Interviewer: How does a minibinder grip a sheet where greasy side chains lie among charged ones? That is the problem at this site on the mycobacterial lipoprotein LpqH.

The target sequence is: MHRLTGLWVVAALLGMTACSSGVPRAASPPRALAPGTIDVAINGQTVNTPRHAGCTRVGSYTAVAAGEGDSRLRAIANDAVGIKAVSVEITNVGGFTGSYLLNLQGDAEARVAGSTFQISGVANGYDTARPSFRATGDFRIQFAC

The starting binder is: DDDSAYLHFTFPPSGRELEMRMKPDGDLNFLGYTPPDDDDDDDDDEVFDATMSFIERFEKRNQ

The two are predicted to dock like this:
């Protein structure tokens, strides 16, 4: 009993659209292979930039990098024994510059819900417009790799 | 009886420091960090890059 139903169906209409031609940016399936989206809120305010992020995995560590130049976000999480935030570095995002460094400054938690990472907490730093005045910044970072 | 590995960066030319500890189980902590001054335009990702370099060194040692 090994009669399988070799089902072969060709959707002629669609197959020619996406696959290949030098058509630039043919639609990749955004939901399936759109790693590198990030949603950042600073002090309760969702920011418009960055929206894209790259991820790197080394052992049990996941690193995310978003933005460049004078507005950047970098974070690292470790999931070896439950997930935890190792660092969050905010440079001129939402008007805030500062960091969380595990065991040294700030406070943060990490969690994974489905395929989305969430890192939230408090960073020590300053309002980027007022670098001489110490401030804390609340952050919430969600990203998919 | 602490078998941690320690990494101490001194960033040229400022001489600012970053110190990290990797426990034998791979748990990383920060021990010290000197942030840049107002006049230091350190727009590189020095802490992030140093931290990832430390992690990569630890992981390579386990191969």
């Amino acid at each position: 009993m090994h009669r399988l139903t070799g089902l072969w169906v060709v959707a002629a209409l669609l197959g020619m659209t996406a696959c290949s031609s030098g058509v630039p940016r043919a639609a990749s399936p955004p939901r399936a292979l759109a790693p590198g989206t990030i949603d950042v809120a600073i002090n309760g305010q969702t920011v418009n930039t960055p929206r894209h992020a790259g991820c790197t995995r080394v052992g049990s560590y996941t690193a995310v990098a978003a933005g460049e130049g004078d507005s950047r976000l970098r974070a690292i999480a470790n999931d070896a024994v439950g997930i935890k935030a190792v660092s969050v570095e905010i440079t001129n995002v939402g008007g805030f510059t500062g960091s969380y460094l595990l065991n040294l400054q700030g406070d943060a938690e990490a969690r994974v819900a489905g395929s989305t990472f969430q890192i939230s907490g408090v960073a020590n730093g300053y309002d980027t417009a007022r670098p001489s005045f110490r401030a804390t910044g609340d952050f919430r970072i969600q990203f998919a790799c | 009886d602490d078998d941690s590995a320690y990494l101490h960066f001194t960033f040229p030319p400022s001489g600012r420091e970053l110190e990290m500890r990797m426990k034998p189980d791979g748990d990383l902590n920060f021990l010290g960090y000197t942030p840049p001054d107002d006049d230091d335009d350190d727009d590189d990702d020095e802490v992030f890059d140093a931290t990832m370099s430390f992690i990569e060194r630890f992981e390579k040692r386990n191969q």

Designer: It has to cover the nonpolar surface while leaving charges paired or in water. This design approaches with a strand and a helix. All structures and outcomes here are computed, so they are plausible estimates rather than measurements.

Interviewer: Binder Gly32, on that strand, grazes target Leu104, and Glu46, on the helix, has no steady partner. Does p.Gly32His + p.Glu46Lys sacrifice predicted binding strength?

Designer: No, predicted strength is about the same. His32 only brushes Leu104 and Lys46 finds no partner, which probably explains it. The starting design remains the incumbent, the best so far and the base for each new swap.

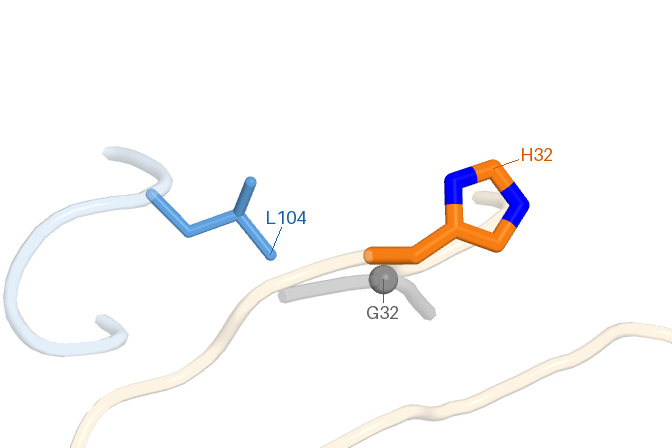
The p.Gly32His swap beside target Leu104, with the old residue gray, the new one orange and target residues blue. Here and below, any dashes link polar atoms that lie close in one sampled model; the text counts only contacts that most of the models share.

Interviewer: Binder Asp27 forms a salt bridge with target Lys84, while Phe48 rests against target Ala63, Arg74 and Ile76. Any binding benefit from p.Asp27Glu + p.Phe48Asp?

Designer: None. It's a large predicted liability, with no reliable bound arrangement. Putting a charge where a ring covered nonpolar surface is the likelier cause, though this round doesn't separate the swaps.

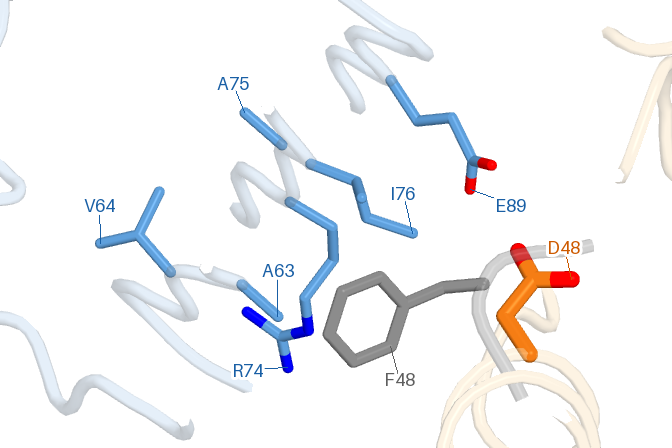
The p.Phe48Asp swap, overlaid on the earlier pose, near target Ala63, Arg74, Ile76 and Glu89.

Interviewer: The binder's strand residue Phe30 nestles among target Val86, Ser87, Leu101, Leu102 and Leu104, with a backbone hydrogen bond to Leu102. Gain, loss or no change from p.Phe30Trp?

Designer: A predicted loss. Trp30 keeps most of those neighbours and hydrogen-bonds to the Val86 backbone, but the Leu102 bond goes, and binder Asn29 leaves target Asn103. The larger ring may displace the strand.

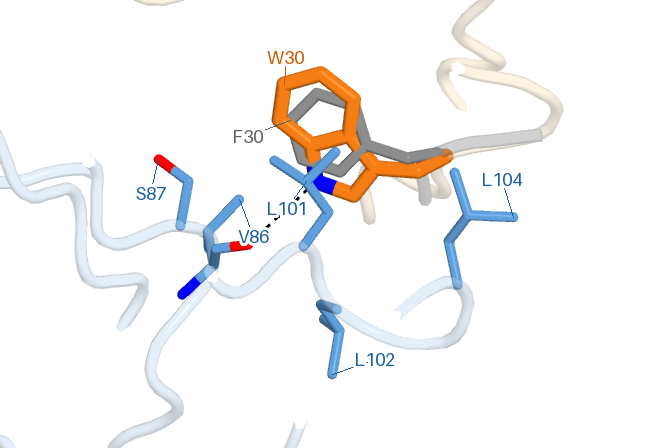
The p.Phe30Trp swap among target Val86, Ser87, Leu101, Leu102 and Leu104.

Interviewer: Binder Asp44, on the helix, just reaches target Arg72, and Asp27 pairs with target Lys84. Would you expect p.Asp27Glu + p.Asp44Leu to loosen the binder's hold?

Designer: No, it tightens the modelled hold, and both swaps enter the incumbent. Glu27 keeps the salt bridge, Leu44 lies against target Glu89 and Gly98, and binder Ile55 now reaches target Ile76. Replacing an acid near Glu89 with nonpolar packing plausibly helps, but neither swap is tested alone.

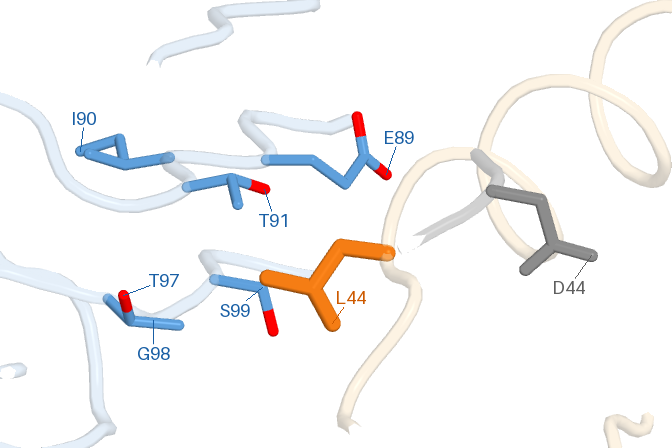
The p.Asp44Leu swap near target Glu89 and Gly98, with the old binder overlaid on the variant's pose.

Interviewer: Binder Arg16, on the second strand, makes no lasting target contact. What would you anticipate from p.Arg16Ser?

Designer: A predicted improvement, so it joins the incumbent. Ser16 makes no lasting contact either, so the contacts don't explain the gain.

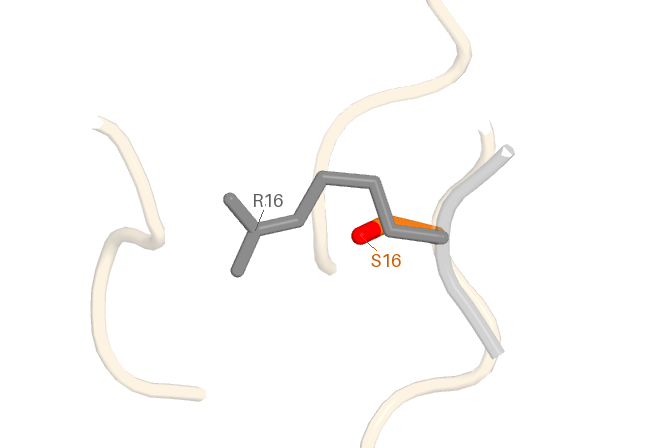
The p.Arg16Ser swap, with no target residue near enough to draw.

Interviewer: Back to binder Phe30, which spans target Val86, Ser87 and the three leucines. Does p.Phe30Leu sacrifice predicted strength?

Designer: Yes, predicted strength falls sharply. Leu30 keeps only target Leu101 and Leu104, and the backbone bond to Leu102 disappears. Being greasy seems insufficient here, as leucine lacks the ring's reach and flat face.

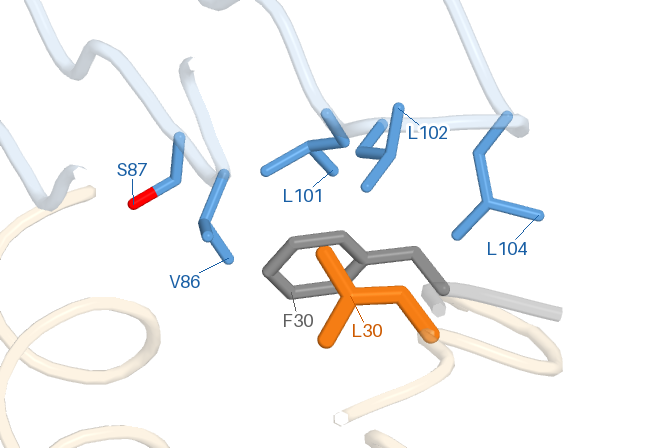
The p.Phe30Leu swap among target Val86, Ser87, Leu101, Leu102 and Leu104.

Interviewer: Binder Phe9, on the first strand, has no steady target partner, and Glu56, on the helix, leans on target Val58. Any benefit from p.Phe9Glu + p.Glu56Lys?

Designer: No predicted benefit, no harm, so the incumbent stays. Glu9 remains unengaged and Lys56 still meets Val58. That contact probably uses the side chain's carbon stem, whichever charge it carries.

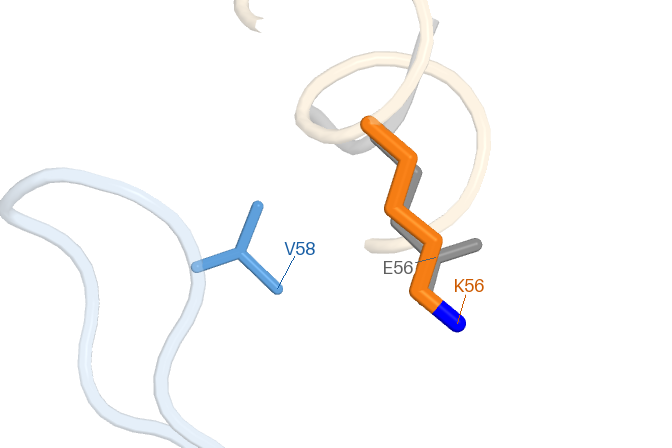
The p.Glu56Lys swap beside target Val58.

Interviewer: Binder Gly32 still skims target Leu104. Gain, loss or no change from p.Gly32Glu?

Designer: No real change in the prediction, and the swap isn't kept. Glu32 hardly meets Leu104 either, so its charge presumably stays in water.

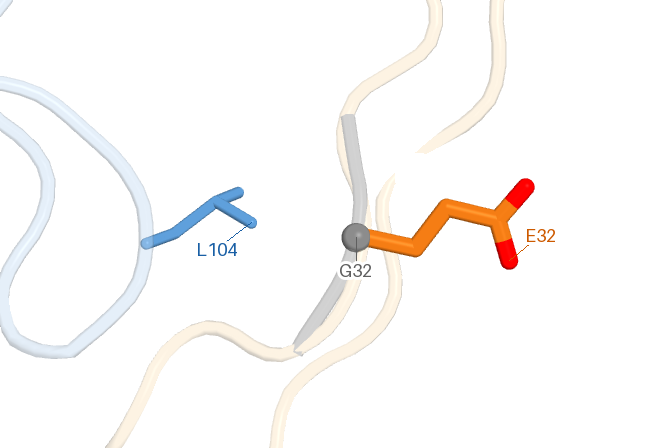
The p.Gly32Glu swap beside target Leu104, with the old binder overlaid on the variant's pose.

Interviewer: Binder Leu28 lies against target Tyr61 and hydrogen-bonds to it through the backbone, while Phe30 bonds to target Leu102. Would you expect p.Leu28Pro + p.Phe30Pro to loosen the hold?

Designer: Yes, the modelled hold loosens greatly. Pro28 still touches Tyr61 and Pro30 the three target leucines, but both backbone bonds vanish. Proline has no amide hydrogen and suits strands poorly, which likely outweighs a new salt bridge from binder Asp43 to target Arg72.

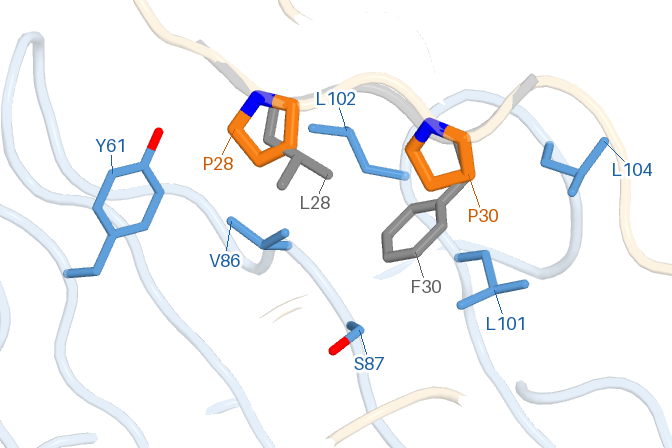
The p.Leu28Pro + p.Phe30Pro swaps near target Tyr61, Leu101, Leu102 and Leu104.

Interviewer: The binder's helix residue Met52 covers target Ala63 and Ile76, and Phe30 fills its leucine-lined patch. What would you anticipate from p.Phe30Ile + p.Met52Tyr?

Designer: A steep predicted decline. Tyr52 keeps both partners and adds target Val58, but Ile30 holds only target Leu104, and binder Tyr33 loses target Leu101. I suspect the missing ring at position 30, though the bulkier Tyr52 could contribute.

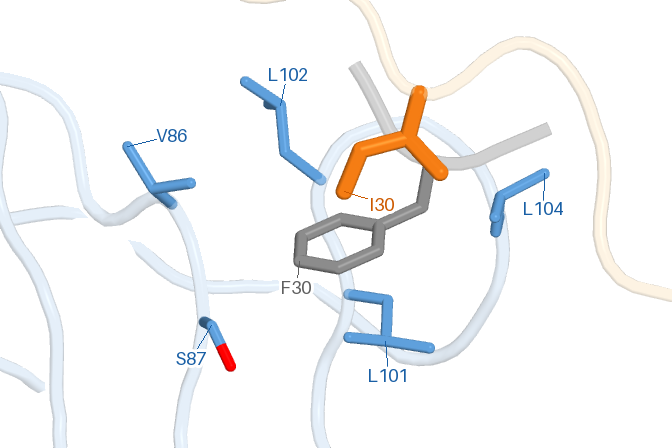
The p.Phe30Ile swap among target Val86, Ser87, Leu101, Leu102 and Leu104.

Interviewer: Binder Phe30 sits by the target's leucines, and Phe48 over target Ala63, Arg74 and Ile76. Does p.Phe30Met + p.Phe48Ser sacrifice predicted strength?

Designer: Yes, severely, and the prediction gives no trustworthy placement. Removing both rings probably deprives strand and helix of their anchors at once.

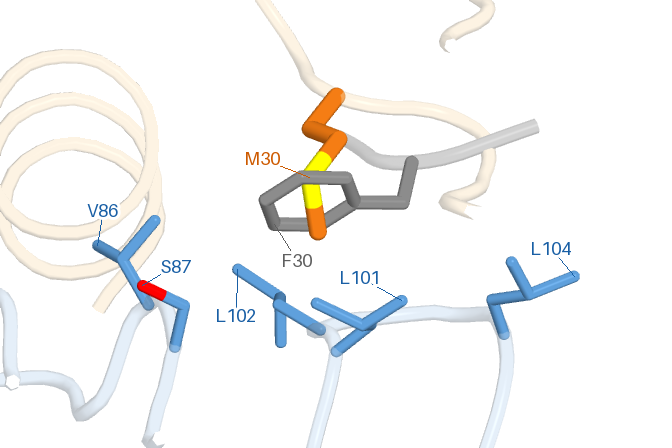
The p.Phe30Met swap, overlaid on the earlier pose, near target Val86, Leu101, Leu102 and Leu104.

Interviewer: Binder Glu27 pairs with target Lys84, and Ile55, on the helix, contacts target Val58, Tyr61 and Ile76. Any benefit from p.Glu27Met + p.Ile55Glu?

Designer: None. It's a major predicted liability, and how the binder would sit is uncertain. Burying a carboxylate in that nonpolar patch should be costly, although methionine also cannot form the salt bridge.

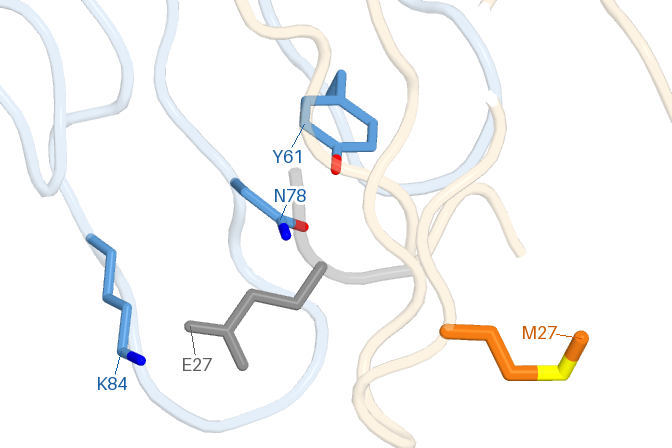
The p.Glu27Met swap, overlaid on the earlier pose, near target Tyr61, Asn78 and Lys84.

Interviewer: The binder's loop residue Asp38 grazes target Pro131 and Ser132, as Gly32 does target Leu104. Gain, loss or no change from p.Gly32Tyr + p.Asp38Ala?

Designer: A large predicted loss. Tyr32 settles onto Leu104 and Ala38 has no steady partner. Despite some new contacts elsewhere, the binder's strand loses its salt bridge to target Lys84, a hydrogen bond to Tyr61 and its contact with Asn103. Tyrosine may shift the strand, but the loop swap could matter too.

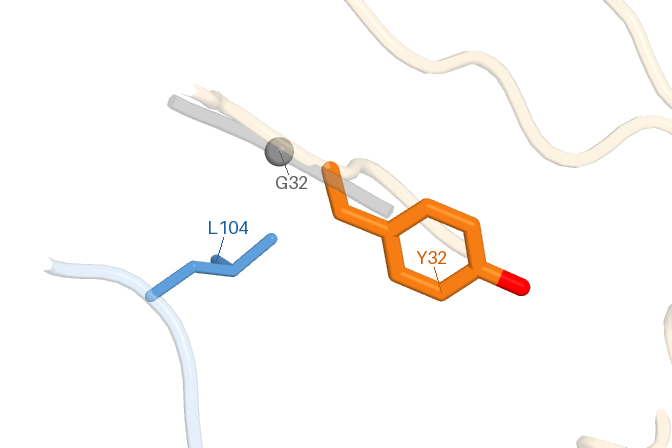
The p.Gly32Tyr swap beside target Leu104.

Interviewer: Binder Glu46 has no regular target contact. Would you expect p.Glu46Lys alone to loosen the hold?

Designer: No, the computed hold is essentially unchanged, and the incumbent stands. Lys46 also finds no partner, so this helix position probably faces water.

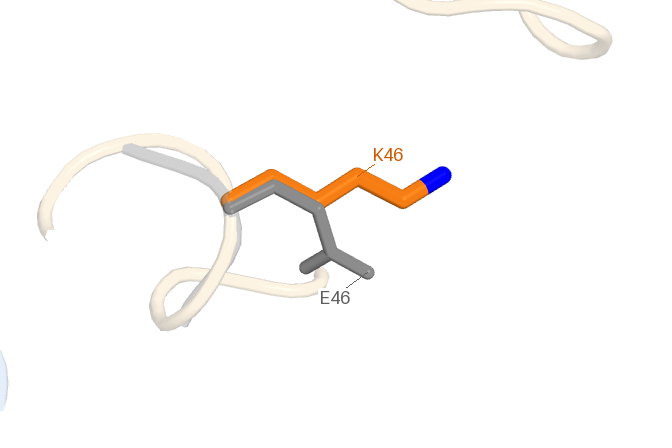
The p.Glu46Lys swap, with no target residue near enough to draw.

Interviewer: And with binder Glu27 bridging to target Lys84, what would you anticipate from p.Glu27Tyr?

Designer: Essentially no predicted change, so Glu27 stays. Tyr27 lies against target Lys84 and Leu102, and that packing apparently makes up for the salt bridge. This points more suspicion at p.Ile55Glu in the earlier pair, without proving it.

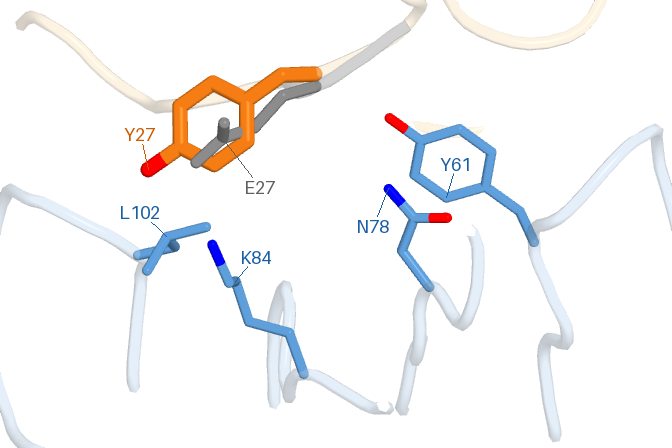
The p.Glu27Tyr swap near target Tyr61, Asn78, Lys84 and Leu102.

Interviewer: On the binder's helix, Asp45 forms salt bridges with target Arg72 and Arg74, and Phe48 covers target Ala63, Arg74 and Ile76. Does p.Asp45Met + p.Phe48Leu sacrifice predicted strength?

Designer: Yes, the predicted drop is large. Met45 scarcely reaches the arginines, Leu48 misses Ala63, and binder Leu44 comes away from target Glu89 and Gly98. Lost charge pairing and reduced packing may both contribute.

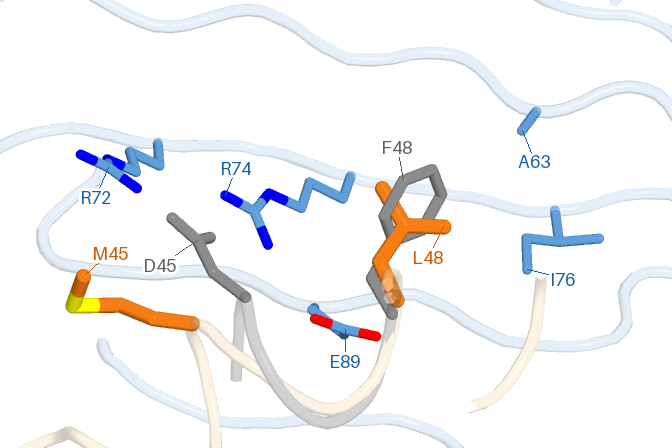
The p.Asp45Met + p.Phe48Leu swaps near target Ala63, Arg72, Arg74 and Ile76, with the old binder overlaid on the variant's pose.

Interviewer: Which design comes out best overall?

Designer: The one carrying p.Arg16Ser + p.Asp27Glu + p.Asp44Leu. It is predicted to bind better than the start, with a confidently modelled interface.

Its sequence is: DDDSAYLHFTFPPSGSELEMRMKPDGELNFLGYTPPDDDDDDDLDEVFDATMSFIERFEKRNQ

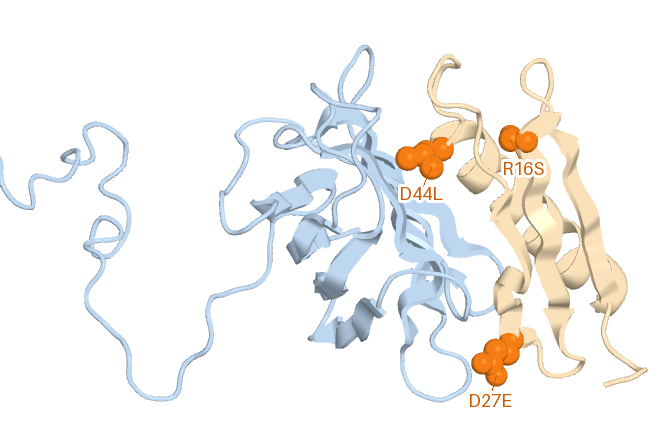
The whole final complex, with the target pale blue, the binder pale orange and the side chains that differ from the start as orange spheres.

Interviewer: So what does this target want from a binder?

Designer: On the binder's strand, the predictions favor phenylalanine at 30, where tryptophan does worse and leucine far worse, along with backbone hydrogen bonds to target Tyr61 and Leu102. Position 27 accepts an acid or tyrosine beside target Lys84.

On the binder's helix, they favor aromatic Phe48 and nonpolar Met52 and Ile55 around target Ile76, acidic Asp45 facing the target's arginines, and Leu44 beside target Glu89. That evidence is less direct, because it comes from paired swaps. Binder Ser16 is favored for unclear reasons, while charge reversal at 46 or 56 seems to matter little.

The predictions argue against prolines in the contact strand, Tyr32 combined with Ala38, and small or charged replacements for the binder's nonpolar anchors at 30, 48 and 55.